Interviewer: The starting design is a nanobody against the bacterial biotin carrier protein MADF.

Target: MSEIKARMPGKIDEIKVKVGDAVKKDQQVVIMEAMKMKTPLPAPADGTVKEIKVEVGQRVSSGDLLVVIE

Starting binder: EVQLVESGGGVVQPGGSLRLSCAASGFSIRDRLMYWYRQAAGIERELIASIDVVGDTLYVKSVKGRFTISRDNSENTMYLQMNSLRAEDTGLYYCATLEVDDDDYDETYHWGQGTLVTVSS

Folding the sequences together gives this model.
Amino acid sequence: MSEIKARMPGKIDEIKVKVGDAVKKDQQVVIMEAMKMKTPLPAPADGTVKEIKVEVGQRVSSGDLLVVIE
Amino acid sequence: EVQLVESGGGVVQPGGSLRLSCAASGFSIRDRLMYWYRQAAGIERELIASIDVVGDTLYVKSVKGRFTISRDNSENTMYLQMNSLRAEDTGLYYCATLEVDDDDYDETYHWGQGTLVTVSS
Repeated sequence: MSEIKARMPGKIDEIKVKVGDAVKKDQQVVIMEAMKMKTPLPAPADGTVKEIKVEVGQRVSSGDLLVVIE
Repeated sequence: EVQLVESGGGVVQPGGSLRLSCAASGFSIRDRLMYWYRQAAGIERELIASIDVVGDTLYVKSVKGRFTISRDNSENTMYLQMNSLRAEDTGLYYCATLEVDDDDYDETYHWGQGTLVTVSS
């Protein structure tokens, strides 16, 4: 089980996957905007999207859980 | 050892085109999320484009429709085709890759040295 967490405060700009999707390590899963910069957050391992804890437009804090991959 | 070397920068007129190259060694670019960043004088590096392992691309609004990221896995080289260049595109262009482990907090960026693009009339 792998998790994608925010590394800094920011806003969720895009979510490129849905629950049930297969993903590969280094596939872009979430796009954040932080400090006026877009930052893609890749899957840390191969797996299947189990849960998406956030929505597009949501503001998040450092350490917040965004996506669960199993 | 991971190394990235950018080339192809130069001086062009507004409306012109350039193609940047990012030669990678120490890893296969097909297995990594690859990025182009740029840095204009007096500001922080900004992401402008990325391409992931399944070929999905991201472009920031200021370059979308004008820049195209691509890669040649057999040459282990990533490209940035820049068309319709504007004065605000002037800056130092870097390619980068991110090492990611199972814990997202242990991310490490690898950067090239940069290639300068100057758009002037």

How does the nanobody sit?

Designer: All structures and binding changes here are computed predictions, not measurements. Numbering runs sequentially along each chain, without an antibody scheme.

The binder uses all three of its binding loops. In CDR1, Leu33 nestles among target Asp26, Gln28, Pro40 and Pro42. CDR2 lies along the target loop from Asp26 to Gln28, while CDR3 reaches target Lys5, Arg7, Pro42 and Pro44. Framework Leu47 rests against target Lys38 and Pro40.

Interviewer: What does swapping binder Arg32 to Asn do?

Designer: Predicted binding is sharply reduced. This CDR1 arginine only grazes target Asp26, and the variant cannot be placed reliably. Losing a positive charge near the aspartate may matter, but so faint a contact hardly explains the drop.

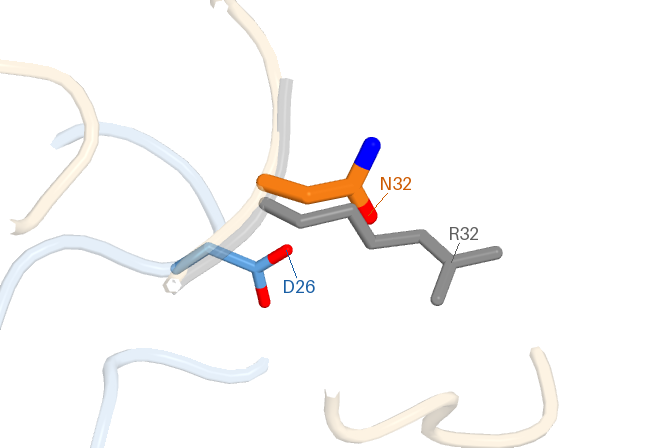
Binder Arg32 to Asn beside target Asp26, with the old side chain gray, the new one orange and target residues blue. The close-ups each come from a single predicted structure, whose polar contacts are dashed; only those that persist from model to model count as bonds in the text.

Interviewer: And its neighbour, Leu33 to Asn?

Designer: That greatly reduces predicted binding. Leucine lies against both target prolines, and its backbone hydrogen-bonds to target Asp26. With asparagine, no dependable arrangement emerges. A polar amide is probably a poor partner for those nonpolar rings.

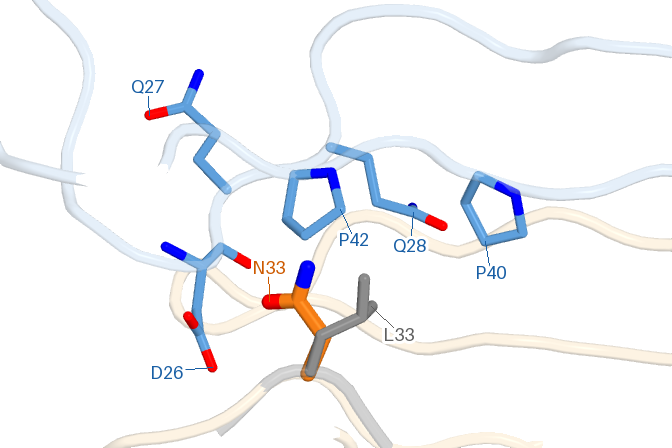
Binder Leu33 to Asn, overlaid on the earlier pose, with target Asp26, Gln28, Pro40 and Pro42.

Interviewer: How about Ser50 to Tyr, in CDR2?

Designer: Predicted binding is reduced. Serine hydrogen-bonds to target Gln28, and tyrosine may be too long to put its hydroxyl in the same place. The variant's own contacts are uncertain.

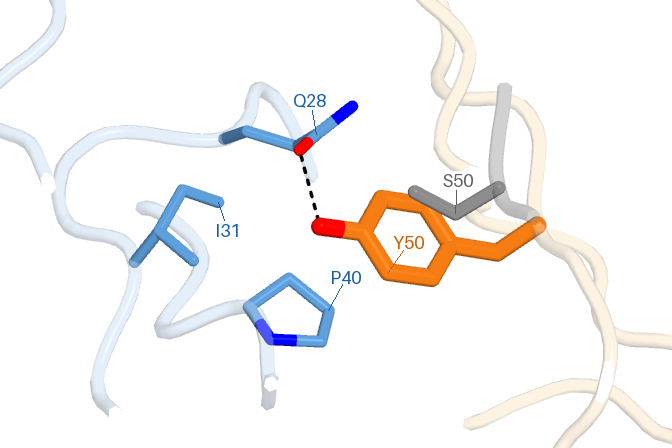
Binder Ser50 to Tyr near target Gln28, Ile31 and Pro40.

Interviewer: What if the binder takes Val53 to Ile with Asp104 to Gly?

Designer: The pair reduces predicted binding substantially. Val53 in CDR2 touches target Asp26 and Gln27, and the backbone of Asp104 in CDR3 hydrogen-bonds to target Arg7. The variant has no clear placement. Extra bulk or a floppier loop could be responsible.

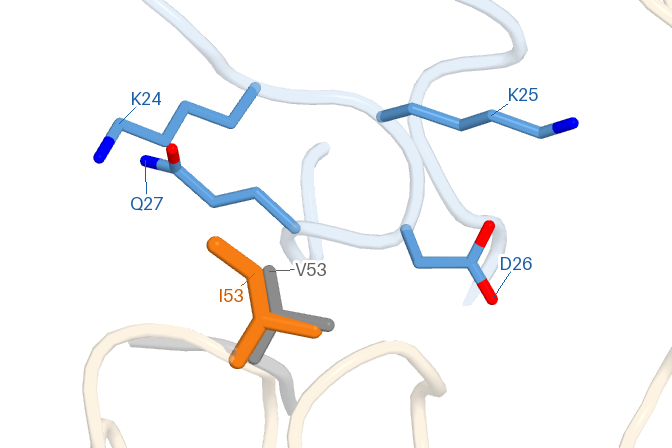
Binder Val53 to Ile beside target Lys24 through Gln27.

Interviewer: Take binder Asp52 to Thr together with Asp101 to Ser.

Designer: Predicted binding is much reduced. Asp52 in CDR2 fits against target Gln27 and Gln28, hydrogen-bonding to the latter's backbone, whereas Asp101 in CDR3 has no lasting contact. That makes position 52 the likelier cause, but the swaps come together and the new geometry is unresolved.

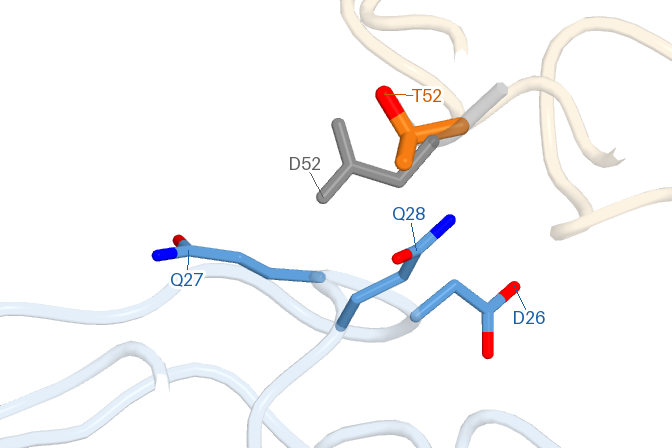
Binder Asp52 to Thr with target Asp26, Gln27 and Gln28.

Interviewer: What about binder Leu33 to Phe plus Asp102 to Ser?

Designer: There is a large reduction in predicted binding. The complex is too uncertain to read, though phenylalanine may overfill leucine's space by the target prolines. Asp102 in CDR3 only skims target Ser2, Pro44 and Ala45, but its swap could contribute.

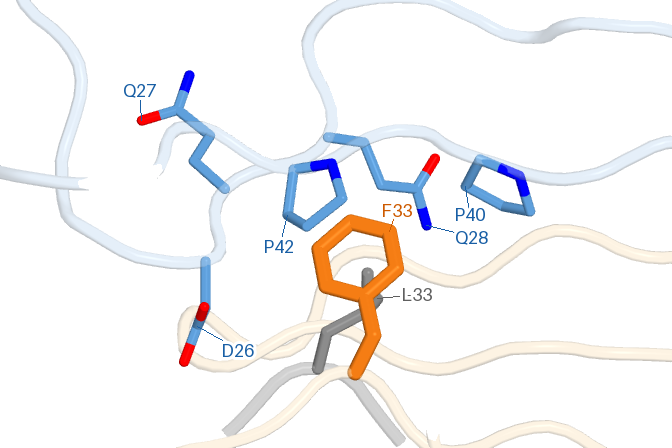
Binder Leu33 to Phe among target Asp26, Gln28, Pro40 and Pro42.

Interviewer: And binder Val53 to Ile, now with Asp101 to Thr?

Designer: This variant has reduced predicted binding and no trustworthy pose. Since Asp101 holds no steady contact, isoleucine may be crowding the target loop where valine sat. Neither isoleucine variant separates that swap from its partner, however.

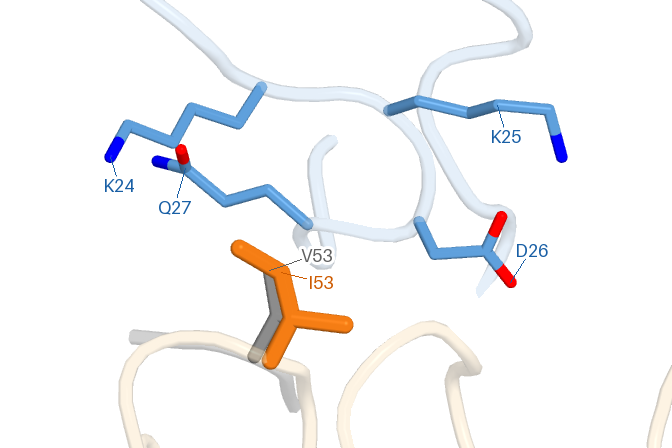
Binder Val53 to Ile near target Lys24, Lys25, Asp26 and Gln27.

Interviewer: How does the binder fare with Leu33 to Ser and Leu58 to Tyr?

Designer: Predicted binding is heavily reduced. Leu33 covers the target prolines, and Leu58 in CDR2 meets target Ile31. Altering both hydrophobic contacts plausibly weakens the fit, although no reliable structure shows what the replacements do.

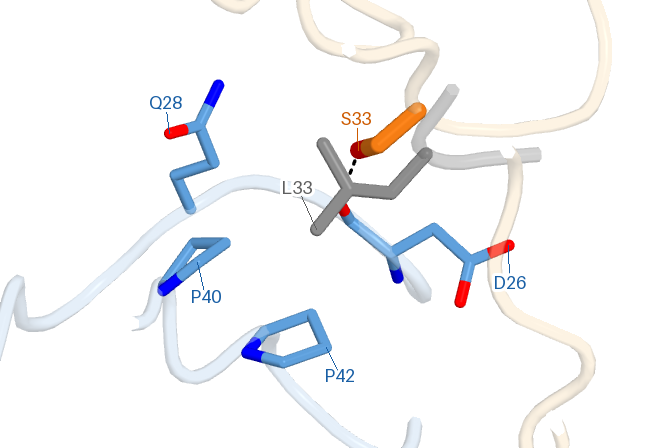
Binder Leu33 to Ser with target Asp26, Gln28, Pro40 and Pro42.

Interviewer: What happens with binder Val53 to Ser?

Designer: Predicted binding is improved, and this becomes the baseline. Valine simply leaned on the target loop. Serine hydrogen-bonds to the backbone of target Lys25, Asp26 and Gln27, and its own backbone bonds to that of Asp26. Binder Arg32 also gains a salt bridge to target Asp26. A small hydroxyl side chain seems to suit the loop's exposed backbone, which a hydrocarbon cannot hydrogen-bond to.

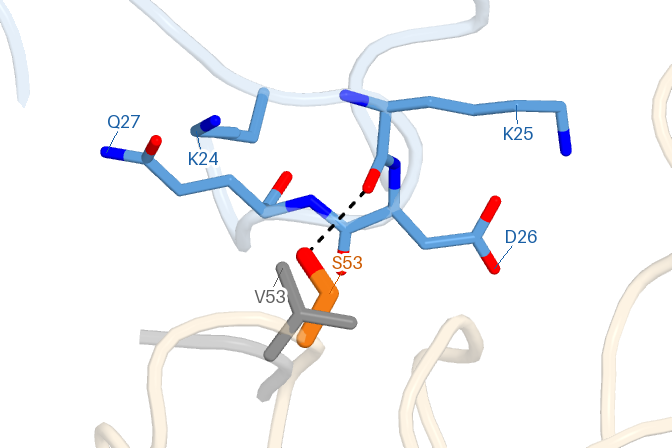
Binder Val53 to Ser beside target Lys24 through Gln27.

Interviewer: On that baseline, what does Asp102 to Tyr do?

Designer: It reduces predicted binding. Neither side chain keeps a stable hold on the target here, so the contacts leave the loss unexplained.

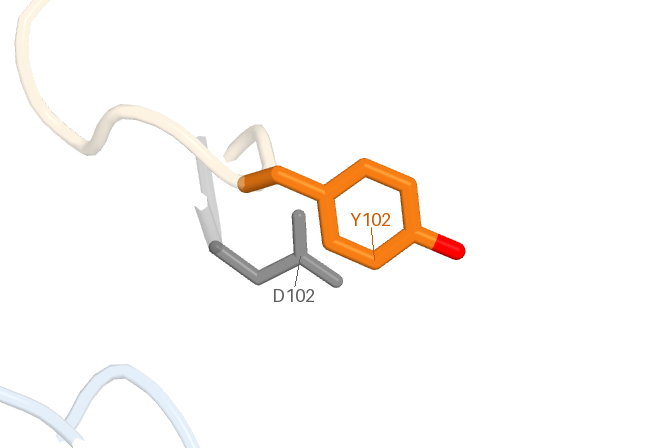
Binder Asp102 to Tyr, with no target residue near enough to draw.

Interviewer: And binder Ser53 to Val combined with Asp56 to Ser?

Designer: Predicted binding is strongly reduced. Valine lacks the hydroxyl that engages the target loop, and serine at 56 in CDR2 lacks the charge for aspartate's salt bridge to target Lys16. The variant's placement is doubtful. Valine is already the less favored choice at 53, and the other swap may add to the cost.

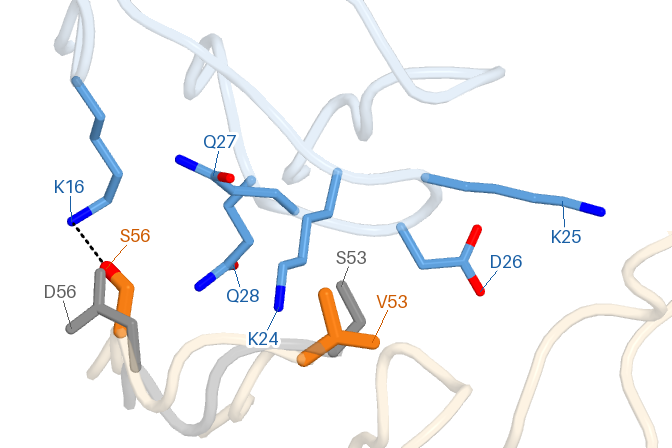
Binder Ser53 to Val and Asp56 to Ser, with target Lys16 and Lys24 through Gln28.

Interviewer: What about Asp102 to Tyr with Glu107 to Leu, both in CDR3?

Designer: Predicted binding is greatly improved, and both swaps join Ser53 in the baseline. Where Asp102 had no steady partner, Tyr102 lies against target Ser2, Pro44 and Ala45 and hydrogen-bonds to the backbone of target Met1. Leu107 keeps glutamate's packing against target Arg7 but loses its backbone hydrogen bond. Binder Tyr105 gains contact with target Arg7 and Pro42.

Tyr102 alone was unfavorable, so Leu107 makes the difference in its presence, perhaps by letting this acidic loop settle differently. Whether Leu107 would help alone is unknown.

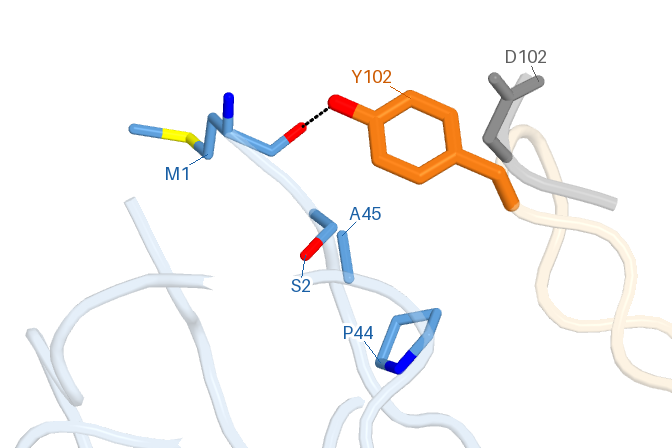
Binder Asp102 to Tyr with target Met1, Ser2, Pro44 and Ala45.

Interviewer: In CDR2, how do Asp56 to Glu and Thr57 to Pro fare?

Designer: Predicted binding is essentially unchanged, so the baseline stays. Glu56 retains the backbone hydrogen bond to target Gln28 but loses the salt bridge to target Lys16. Position 57 just brushes Gln28 either way. The bridge appears dispensable, at least in this pairing.

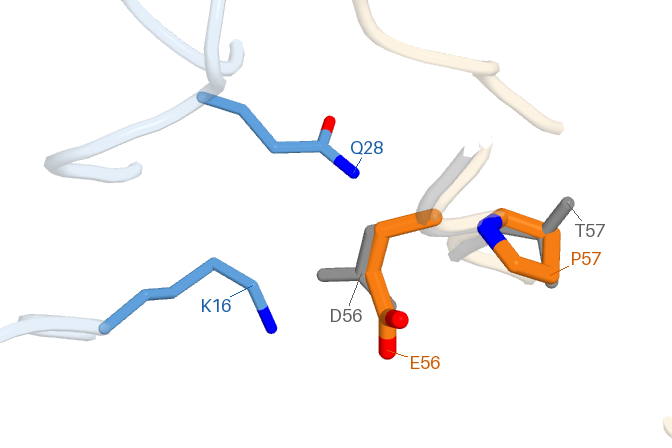
Binder Asp56 to Glu and Thr57 to Pro near target Lys16 and Gln28.

Interviewer: And binder Tyr105 to Gly?

Designer: That swap sharply reduces predicted binding. The CDR3 tyrosine spans target Ile4, Lys5, Arg7, Pro42 and Pro44 and hydrogen-bonds to the Pro42 backbone. Glycine maintains none of this, and binder Tyr102 loses its bond to target Met1. Binder Leu98 picks up contact with Pro42, apparently too little to compensate. The ring probably anchors the loop.

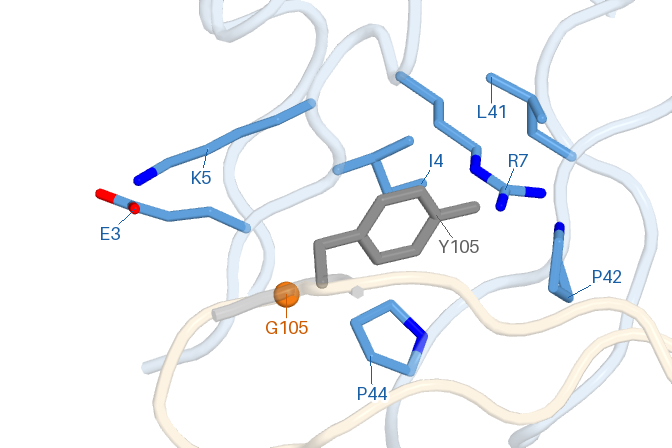
Binder Tyr105 to Gly among target Ile4, Lys5, Arg7, Pro42 and Pro44.

Interviewer: What of the adjacent swap, Asp106 to Ala?

Designer: It leaves predicted binding about the same and is not kept. A salt bridge to target Arg7 gives way to a glancing contact, and binder Tyr105 loses its packing against target Pro42. Salt bridges often contribute little when water competes for the charges, which may apply here.

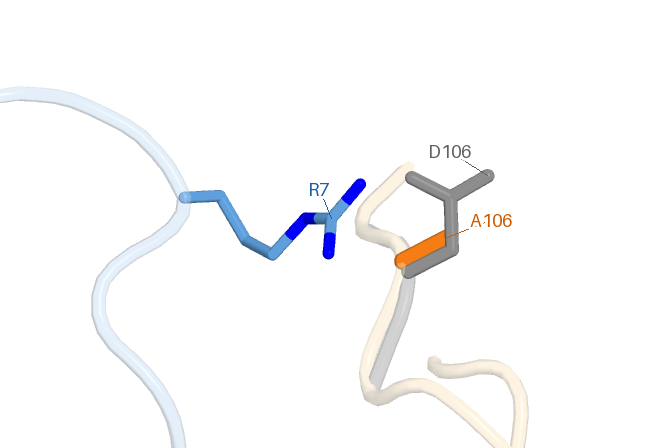
Binder Asp106 to Ala beside target Arg7.

Interviewer: Suppose the binder has Asp52 to Tyr and Val100 to Ala.

Designer: Predicted binding is reduced by a wide margin. No convincing pose emerges. Tyrosine may not fit where aspartate meets the target Gln28 backbone, and alanine offers less surface than the CDR3 valine presents to target Pro42 and Pro44. Their effects cannot be separated.

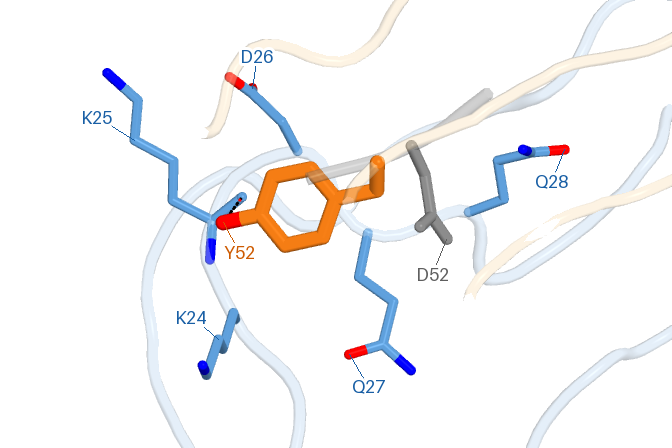
Binder Asp52 to Tyr near target Lys24 through Gln28.

Interviewer: What does Tyr35 to Val do in CDR1?

Designer: Predicted binding is roughly unchanged, and the baseline keeps tyrosine. That residue contacts target Thr39 and Pro40 and bonds to the Pro40 backbone, while valine scarcely reaches Pro40. Binder Leu33 also lets go of target Asp26. However, binder Leu107 shifts from target Arg7 to Pro42, and binder Tyr109 gains packing against target Thr39, which may offset the losses.

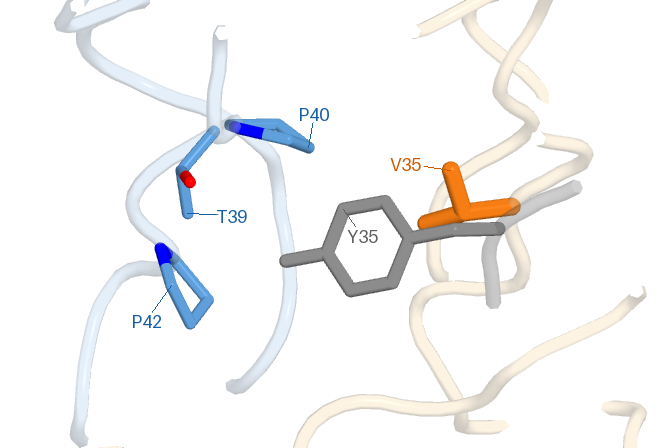
Binder Tyr35 to Val with target Thr39, Pro40 and Pro42.

Interviewer: And binder Asp52 to Val?

Designer: Predicted binding is greatly reduced. Valine touches target Asp26, giving up aspartate's contacts with Gln27 and Gln28, including the hydrogen bond. Binder Arg32 loses its salt bridge, and binder Leu33 loses its bond to Asp26 and contact with Gln28. New contacts elsewhere, such as binder Arg45 with target Met37, do not make up for it. Aspartate's compact, polar shape probably helps align this region, consistent with the threonine and tyrosine variants.

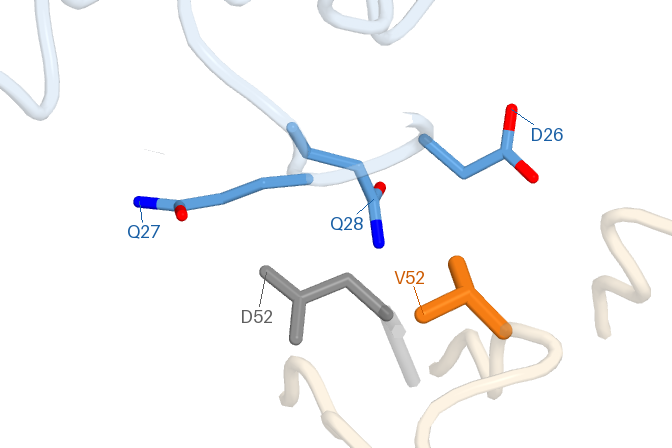
Binder Asp52 to Val beside target Asp26, Gln27 and Gln28.

Interviewer: Which design ranks best overall?

Designer: The one carrying Val53 to Ser, Asp102 to Tyr and Glu107 to Leu. Its predicted binding is greatly improved over the start, and its interface is modelled with confidence.

Its sequence is: EVQLVESGGGVVQPGGSLRLSCAASGFSIRDRLMYWYRQAAGIERELIASIDSVGDTLYVKSVKGRFTISRDNSENTMYLQMNSLRAEDTGLYYCATLEVDYDDYDLTYHWGQGTLVTVSS

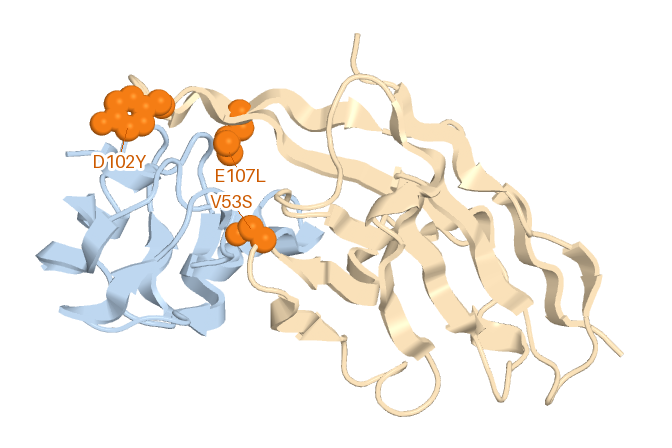
The whole final complex, with the target pale blue, the binder pale orange and side chains that differ from the start as orange spheres.

Interviewer: So what does this target want from a binder?

Designer: Along the target loop from Lys25 to Gln28, the predictions favor small hydrogen-bonding side chains, namely binder Ser50, Asp52 and Ser53, with binder Arg32 supplying a positive charge opposite target Asp26. Beside target Pro40 and Pro42, they favor a medium-sized hydrophobic residue, binder Leu33.

In CDR3, they favor an aromatic Tyr105 spanning the target's N-terminal strand and the Pro42 region, along with Tyr102 paired with Leu107. Binder positions 35, 56, 57 and 106 tolerate some change, so a visible salt bridge or hydrogen bond need not be essential.

The predictions argue against bulky or hydrophobic replacements at binder positions 50, 52 and 53, a polar residue at 33, removing the arginine at 32 or the ring at 105, and introducing Tyr102 while Glu107 remains.